Q: What surface does this nanobody cover on its target, the octopus death domain-containing protein CRADD?

Target: MANKQQLRNSIKIKRCREDLVQGLDDVTIKNMVDHFLSQSFITSEEKNVIQAKETEQEKARKLLDVIHRKVESQDKQNKSKLFNGFVKCLREHNPSLATTVENADDSVPNDESVPNDELDIDNILERVKNIDLNEKMLNRILMRMGSGWESVASELGIESIKIDNVRQDNPYCTHNQKFEAFNSWRKKQAHGRGALKKLIKAIYYCSVNCNVNMNKILECIEDP

Starting nanobody: QVQLVESGGGLVQAGGSLRLSCAASGSIANSIRVGWYRQAPGKQRELVAAISLSNKITYADSVKGRFTLSRDNAKNTVYLQMNSLKPEDTAVYYCNVRQDEEYWGQGTQVTVSS

This is the structural model for those sequences.
């Protein structure tokens, strides 16, 4: 999704702030500012404030503050073009710094949750494809699934008659209903491989209707 | 099999800084957890900082605001910037990578003198 890439690009610039302040010179800053103005990413007032600073470091700091504000805007198209223009201008004058920015860590800070629809689910599924779904992990995942677990069960191919039976067998314990249904399904999966991937994919697909926090689901995999 | 080599540990005065590095022999971009743990004498190994499967960074409460975890995917390297060090931070620091298996480095000693 374009929004996921925009968040990651913003994080890259933020992570490189000290390197950028030390590495941006007047020529590079001027070229960036002129480019951003021509693309309407910044206003003439913002250009003037940046260029009015006394030192290259002060200009760089102000430029980066303006970029940070613009990248946090909700305009998806401008965010992508802004980052690409930033790196292009940087590469023309400092290729090693441009590479540093492009390769910078884009991990999200601890105090920020990643919304479900902003997760890179294809990458997550690739990373978990060889992780076994054992009973302990299944139990933890099921504790994080609320209402709508039946939709996830159906997505995995668990028959409606099975869902009805587990409800009849466990009329006052929803967790036992879920466990019986999903553990039966898990045992039918060849050698336990791929079951976790299938389960996470099904939960994600149903996540709009299941009121589930995917971050909490993924934590169940990460813990021993 | 991924091999992890820590560096950057040592002796430092309270209030000082150290930067730990962990070089991996293979790609860490496909890991479900990447981070640092520490173990002080007579204590259990505890989490210091880790990048999760959702790309969220978690810090132990005792180091939040003082330590910064980062990684360079092109170099398969994980860093721990430790600022405002306290004697309580004295421990062996272990690099950790979880993929289908858990991988640990040999550990690097950090000693903070008062």
């Amino acid at each position: 999704m374009a929004n996921k890439q925009q968040l990651r690009n913003s994080i890259k610039i933020k992570r490189c702030r000290e390197d950028l302040v030390q590495g941006l010179d007047d020529v590079t800053i001027k070229n960036m500012v002129d480019h951003f103005l021509s693309q309407s990413f910044i206003t003439s007032e913002e250009k003037n404030v940046i260029q009015a600073k006394e030192t290259e470091q002060e200009k760089a700091r102000k430029l980066l503050d303006v970029i940070h504000r613009k990248v946090e805007s909700q305009d998806k198209q401008n965010k992508s073009k802004l980052f690409n223009g930033f790196v292009k201008c940087l590469r023309e004058h400092n290729p090693s710094l441009a590479t540093t920015v492009e390769n910078a860590d884009d991990s999200v800070p601890n105090d920020e949750s990643v919304p479900n629809d902003e997760l890179d689910i294809d990458n997550i599924l690739e990373r978990v494809k060889n992780i076994d779904l054992n009973e302990k992990m299944l139990n933890r995942i099921l504790m994080r699934m609320g209402s709508g677990w039946e939709s996830v069960a159906s997505e995995l191919g668990i028959e409606s008659i099975k869902i009805d039976n587990v409800r009849q067998d466990n009329p006052y314990c929803t967790h036992n209903q879920k466990f019986e249904a999903f553990n039966s399904w898990r045992k039918k999966q060849a050698h336990g491989r791929g079951a976790l991937k299938k389960l996470i994919k099904a939960i994600y697909y149903c996540s709009v209707n299941c009121n589930v926090n995917m971050n909490k689901i993924l934590e169940c995999i990460e813990d021993p | 099999q991924v091999q992890l080599v820590e560096s950057g540990g040592g002796l430092v005065q309270a209030g000082g800084s150290l930067r730990l590095s962990c070089a991996a022999s293979g790609s860490i971009a496909n890991s479900i957890r990447v981070g640092w743990y520490r173990q002080a004498p007579g204590k259990q190994r505890e989490l210091v900082a880790a990048i999760s499967l959702s790309n969220k960074i978690t810090y132990a409460d005792s180091v939040k605001g003082r330590f910064t975890l980062s990684r360079d995917n092109a170099k398969n390297t994980v860093y721990l910037q430790m600022n405002s060090l306290k004697p309580e931070d004295t421990a062996v620091y272990y690099c950790n990578v979880r993929q289908d298996e858990e991988y640990w480095g040999q550990g690097t000693q950090v000693t903070v003198s008062s």

A: With each chain numbered sequentially, it covers a helical patch around target Ile124, Arg127, Val128, Leu218 and Glu222, plus the loop from Ser107 to Asn110. All structures are computed, and each replacement's effect is inferred from the predicted interface rather than measured.

Q: What does p.Asn30Val/p.Ser52Pro/p.Leu53Ile/p.Arg98Ala do to the binder?

A: It is expected to reduce affinity sharply. Originally, binder Leu53 rests against that helical patch and Asn30 against target Arg127. The candidate has no reliable placement, so contacts cannot identify the cause.

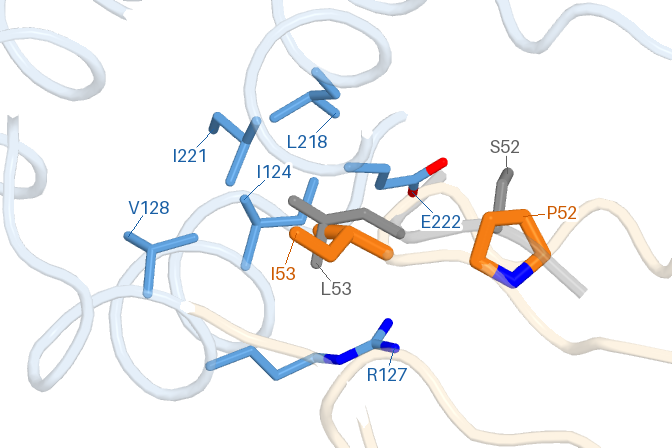
Binder p.Leu53Ile/p.Ser52Pro near target Ile124, Arg127 and Glu222, with old side chains gray, new ones orange and target residues blue. Each close-up shows one of several predicted models, with close polar atoms joined by dashes; a bond that most other predictions lack is treated as absent in the text.

Q: And p.Ile57Gln/p.Thr58Ala?

A: Predicted affinity hardly changes. Binder Gln57 hydrogen-bonds to target Ser107, where isoleucine packed, and keeps the backbone bonds to Val108 and Asn110. Alanine gives up threonine's bond to target Asn110, perhaps offsetting gains nearby.

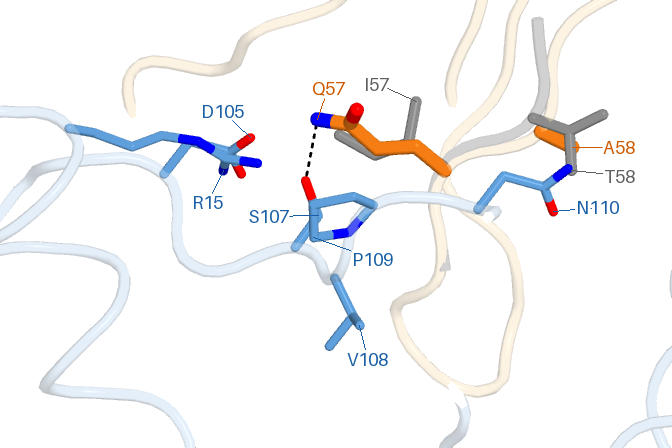
Binder p.Ile57Gln/p.Thr58Ala beside target Ser107, Val108 and Asn110.

Q: How does p.Leu53Tyr/p.Asn55Pro fare?

A: This pair is expected to reduce affinity greatly, and no dependable complex emerges. Tyrosine may crowd leucine's site, while proline may distort the backbone through which binder Asn55 bonds to target Val108.

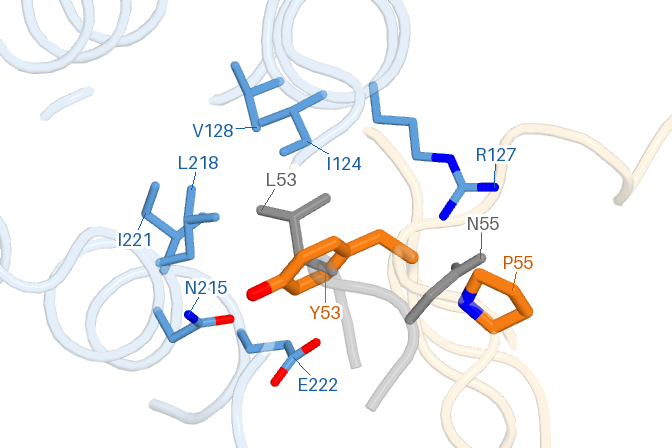
Binder p.Leu53Tyr/p.Asn55Pro near target Arg127, Leu218 and Glu222.

Q: What about p.Leu53Tyr/p.Ile57Val?

A: A large drop in affinity is again expected, with no trustworthy placement. Valine only shortens the side chain lying against target Ser107, so suspicion falls on the shared, bulky tyrosine, though neither candidate isolates it.

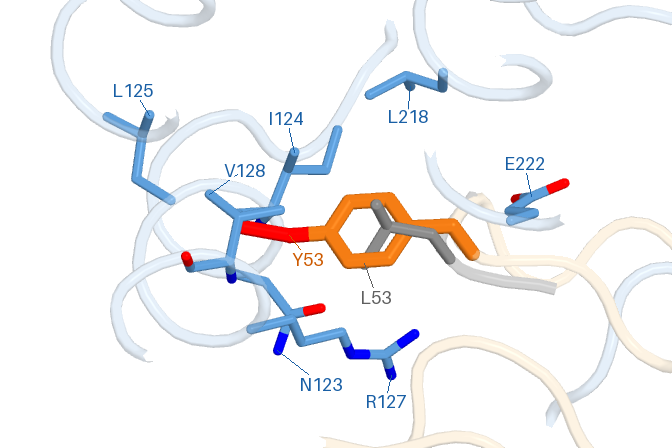
Binder p.Leu53Tyr among target Ile124, Val128 and Leu218.

Q: And p.Ile32Val/p.Asn55Asp?

A: Affinity is expected to stay about level. Binder residue 32 moves its packing from target Arg127 to Ile131, and residue 55 trades its backbone bond with target Val108 for a salt bridge to Arg127. Framework contacts with target Asn103 and Asp105 vanish, possibly cancelling any benefit.

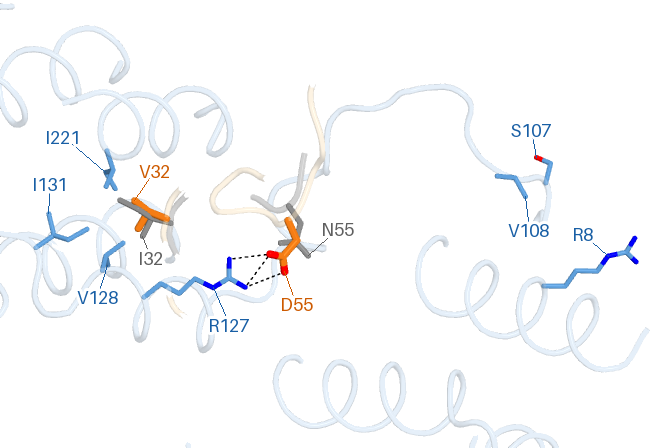
Binder p.Ile32Val/p.Asn55Asp with target Val108, Arg127 and Ile131.

Q: What comes of p.Ala29Gly/p.Asn30Asp/p.Ile32Leu/p.Asn55Arg?

A: These replacements are expected to reduce affinity severely. The three original CDR1 residues lie by target Arg127, which an arginine at binder position 55 might repel, but without a credible pose this remains conjecture.

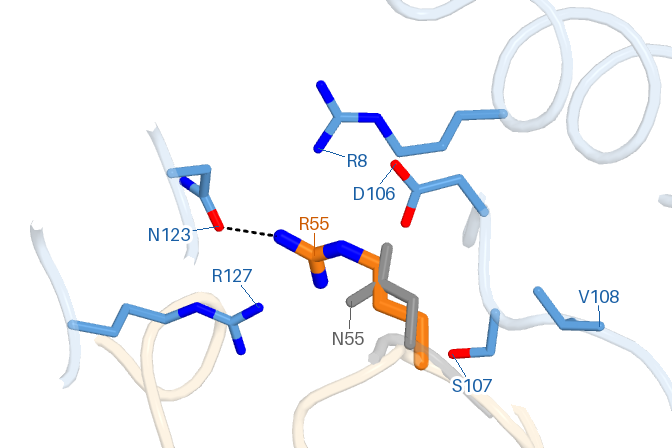
Binder p.Asn55Arg near target Asp106, Val108 and Arg127.

Q: How about p.Ser31Thr/p.Thr58Arg?

A: Expected affinity is essentially unchanged, so the starting nanobody remains the current lead. Binder residue 31 keeps its backbone bond to target Arg127, while residue 58 exchanges a hydrogen bond with target Asn110 for salt bridges to Glu222 and Asp223. Such charge pairs may only repay the cost of shedding water.

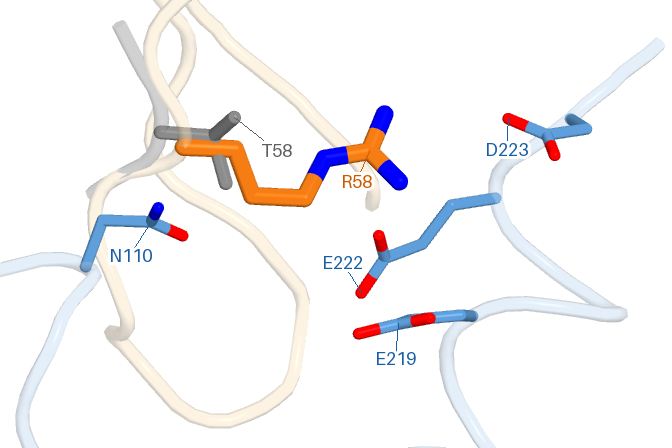
Binder p.Thr58Arg with target Asn110, Glu222 and Asp223.

Q: And p.Asn30Leu/p.Ser31Ala/p.Ile32Val/p.Ser52Arg?

A: This candidate is expected to enhance affinity and becomes the current lead. Where serine made only glancing contact, binder Arg52 forms salt bridges with target Glu219 and Glu222, a plausible match for that acidic surface. Binder Leu30 lies against target Glu126 and Arg127, Val32 reaches Ile131, and Ala31 retains the backbone bond to Arg127. The pose shifts, pairing binder Arg33 with target Asp223 but losing backbone bonds to target Val108. No single replacement can claim the credit.

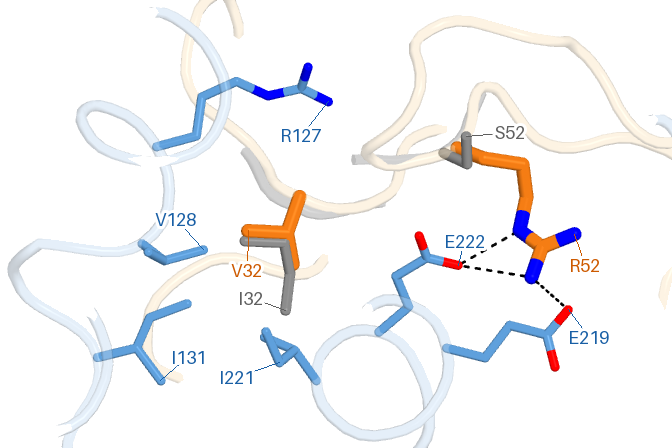
Binder p.Ile32Val/p.Ser52Arg near target Ile131, Glu219 and Glu222, with the old binder overlaid on the new pose.

Q: From there, what does p.Leu53Thr/p.Thr58Val do?

A: It is expected to reduce affinity. Binder Thr53 adds a hydrogen bond to target Glu222 but loses leucine's packing against Arg127, Val128 and Ile221. That smaller hydrophobic footprint probably outweighs binder Val58's closer contact with target Glu112.

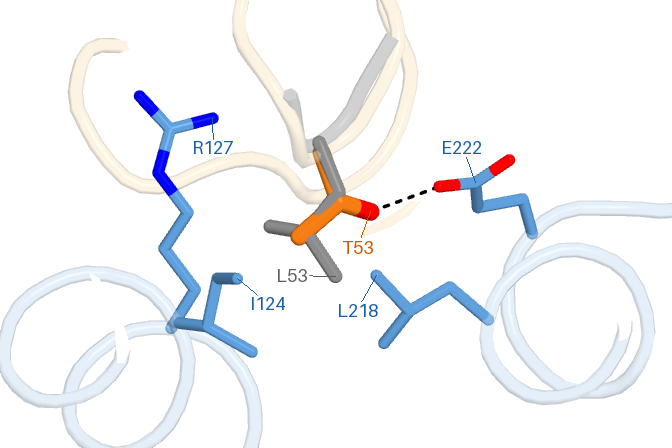
Binder p.Leu53Thr near target Ile124, Leu218 and Glu222, with the old binder overlaid.

Q: And p.Val32Gly/p.Arg33Lys/p.Tyr59Gly/p.Asp100Asn?

A: Reduced affinity is expected. Binder Gly32 lacks the side chain that met target Arg127 and Ile131, and Lys33 keeps the Asp223 salt bridge but loses arginine's bond to the Glu222 backbone. Binder Asn100 gains contacts with target Ile131 and Asp132, apparently too little to compensate. Binder position 59 makes little contact either way.

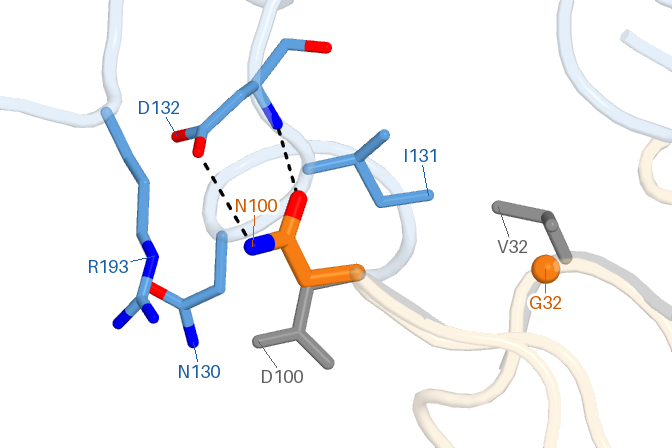
Binder p.Val32Gly/p.Asp100Asn near target Ile131 and Asp132, with the old binder overlaid.

Q: What about p.Lys56Ser/p.Thr58Lys?

A: The pair is expected to enhance affinity and is carried forward. Binder residue 56 gives up packing against target Val114, while Lys58 settles against target Asp111, where threonine only brushed Glu112. Moving the positive charge may suit this acidic loop, although Lys58 shows no salt bridge.

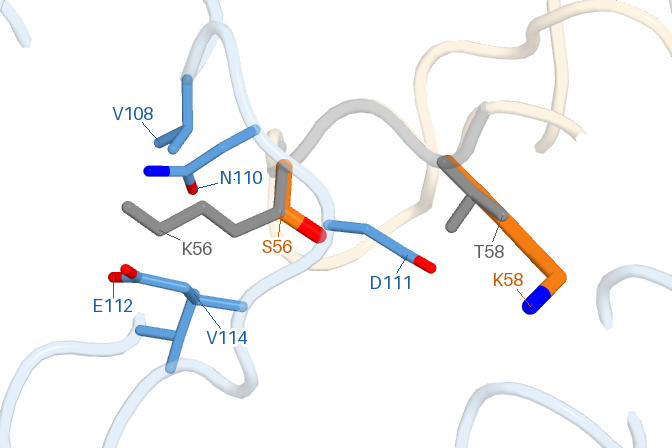
Binder p.Lys56Ser/p.Thr58Lys beside target Asp111, Glu112 and Val114, with the old binder overlaid.

Q: And p.Ser54Thr/p.Arg98Phe?

A: Enhanced affinity is expected, making this the current lead. Binder Thr54, with its extra methyl group, touches target Leu119 as well as Val114. Binder Phe98 loses arginine's hydrogen bond to the target's Ile221 backbone but extends its packing from Pro224 to Ile131 and Glu222. Both may help by burying more nonpolar surface.

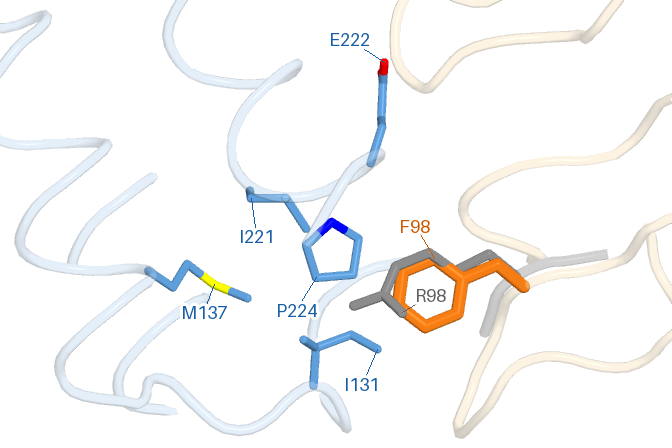
Binder p.Arg98Phe among target Ile131, Glu222 and Pro224.

Q: How does p.Ala29Gly/p.Phe98Asp fare?

A: It is expected to reduce affinity steeply. Binder Asp98 loses the ring's packing and puts a negative charge near target Glu222, and binder Arg33 loses its bridge to target Asp223. Binder position 29 scarcely contacts the target, so aspartate is the likelier cause, though glycine could loosen CDR1.

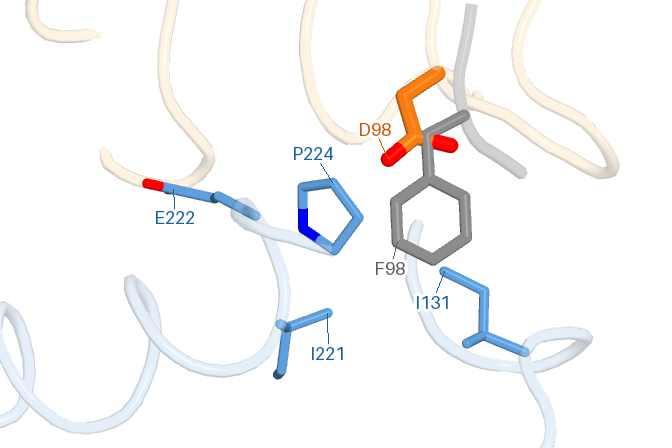
Binder p.Phe98Asp with target Ile131, Glu222 and Pro224.

Q: What of p.Leu53Ile/p.Asn55Asp/p.Ile57Val/p.Lys58Leu?

A: Together they are expected to reduce affinity. Binder Ile53 gains target Ile124 but loses Val128 and Ile221. Binder Asp55 forms a salt bridge with target Arg127 but drops the Val108 backbone bond, which the current lead has regained. Binder positions 57 and 58 largely release target Asn110 and Asp111, so the loss may span both helices and loop.

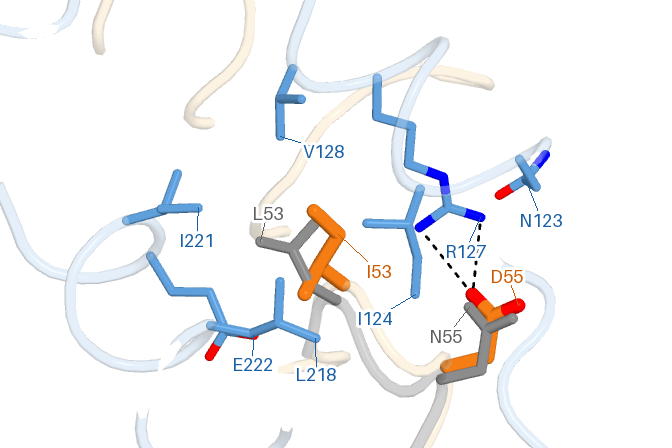
Binder p.Leu53Ile/p.Asn55Asp near target Ile124, Arg127 and Val128.

Q: And p.Val32Thr/p.Ile57Phe?

A: A large reduction in affinity is expected. Binder Thr32 keeps target Ile131 but loses Glu222, and Phe57 lacks isoleucine's backbone bonds to target Asn110 and Asp111. The pose shifts, and binder Asn55 and Lys58 also lose loop contacts, suggesting that the ring fits poorly there.

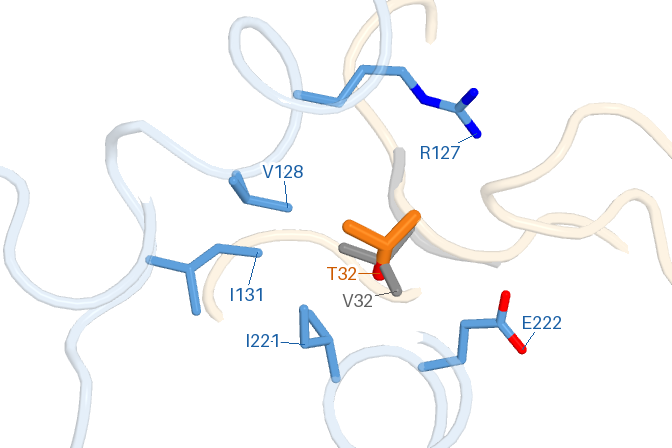
Binder p.Val32Thr near target Ile131 and Glu222, with the old binder overlaid.

Q: What does p.Val32Tyr/p.Leu53Phe do?

A: It is expected to reduce affinity markedly, leaving no convincing placement. Binder Val32 and Leu53 both lie against target Glu222, and two aromatic rings may overfill that space.

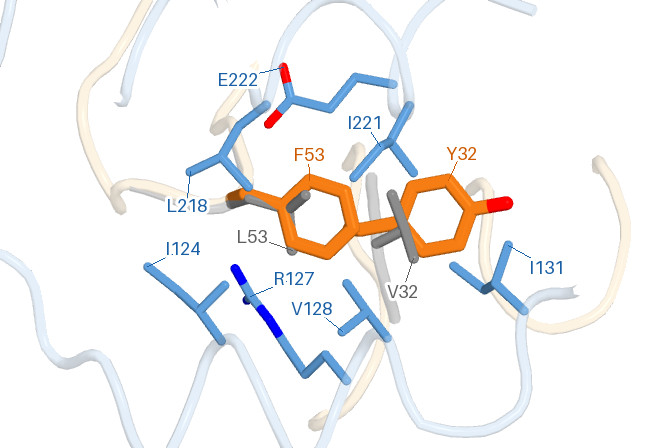
Binder p.Val32Tyr/p.Leu53Phe among target Val128, Ile131 and Glu222.

Q: And p.Leu30Asn/p.Arg52Thr/p.Ser56Gly/p.Phe98Arg?

A: This candidate is expected to reduce affinity. Binder Thr52 keeps the backbone bond to target Arg127 but loses arginine's salt bridges, now with Glu222 and Asp223. Binder Asn30 gives up target Glu126, Arg98 lacks the ring's packing, and position 56 stays peripheral. Lost charge pairing and lost packing probably both contribute.

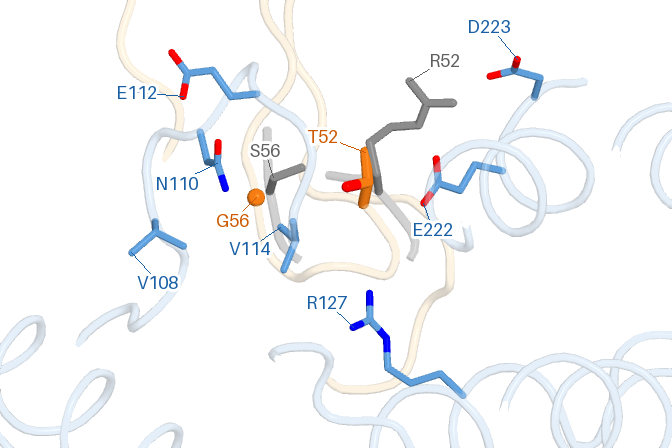
Binder p.Arg52Thr/p.Ser56Gly near target Asn110, Glu222 and Asp223.

Q: Which design comes out best overall?

A: The one combining p.Asn30Leu/p.Ser31Ala/p.Ile32Val/p.Ser52Arg, p.Lys56Ser/p.Thr58Lys and p.Ser54Thr/p.Arg98Phe. These are expected to enhance affinity greatly over the start, and the interface is confidently predicted.

Its sequence: QVQLVESGGGLVQAGGSLRLSCAASGSIALAVRVGWYRQAPGKQRELVAAIRLTNSIKYADSVKGRFTLSRDNAKNTVYLQMNSLKPEDTAVYYCNVFQDEEYWGQGTQVTVSS

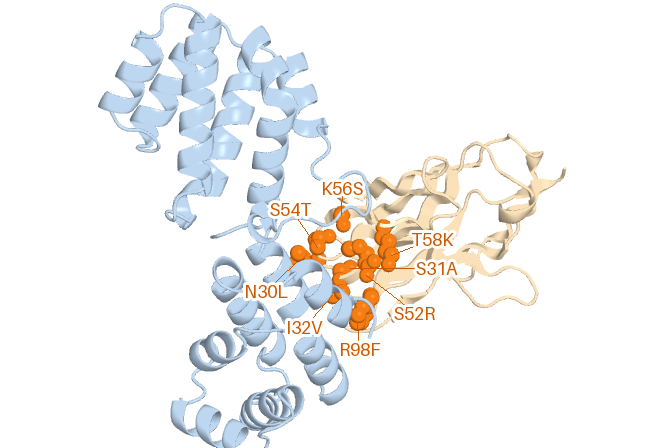
The whole final complex, with the target pale blue, the binder pale orange and side chains differing from the start as orange spheres.

Q: So what does this target want from a binder?

A: The predictions favor leucine at binder position 53, seated among target Arg127, Val128, Leu218, Ile221 and Glu222. Around it they favor arginines at 33 and 52 facing target Glu222 and Asp223, with nonpolar packing from binder Leu30, a compact Val32 and an aromatic Phe98. Along the target loop, they favor binder Thr54, Lys58 and intact backbone bonds from positions 55 and 57.

They disfavor aromatic or beta-branched residues at binder position 53, a ring at 57, an acid at 98, and glycine or tyrosine at 32, and an added salt bridge does not guarantee a predicted gain. Because every candidate combines replacements, each preference for a single position remains an inference.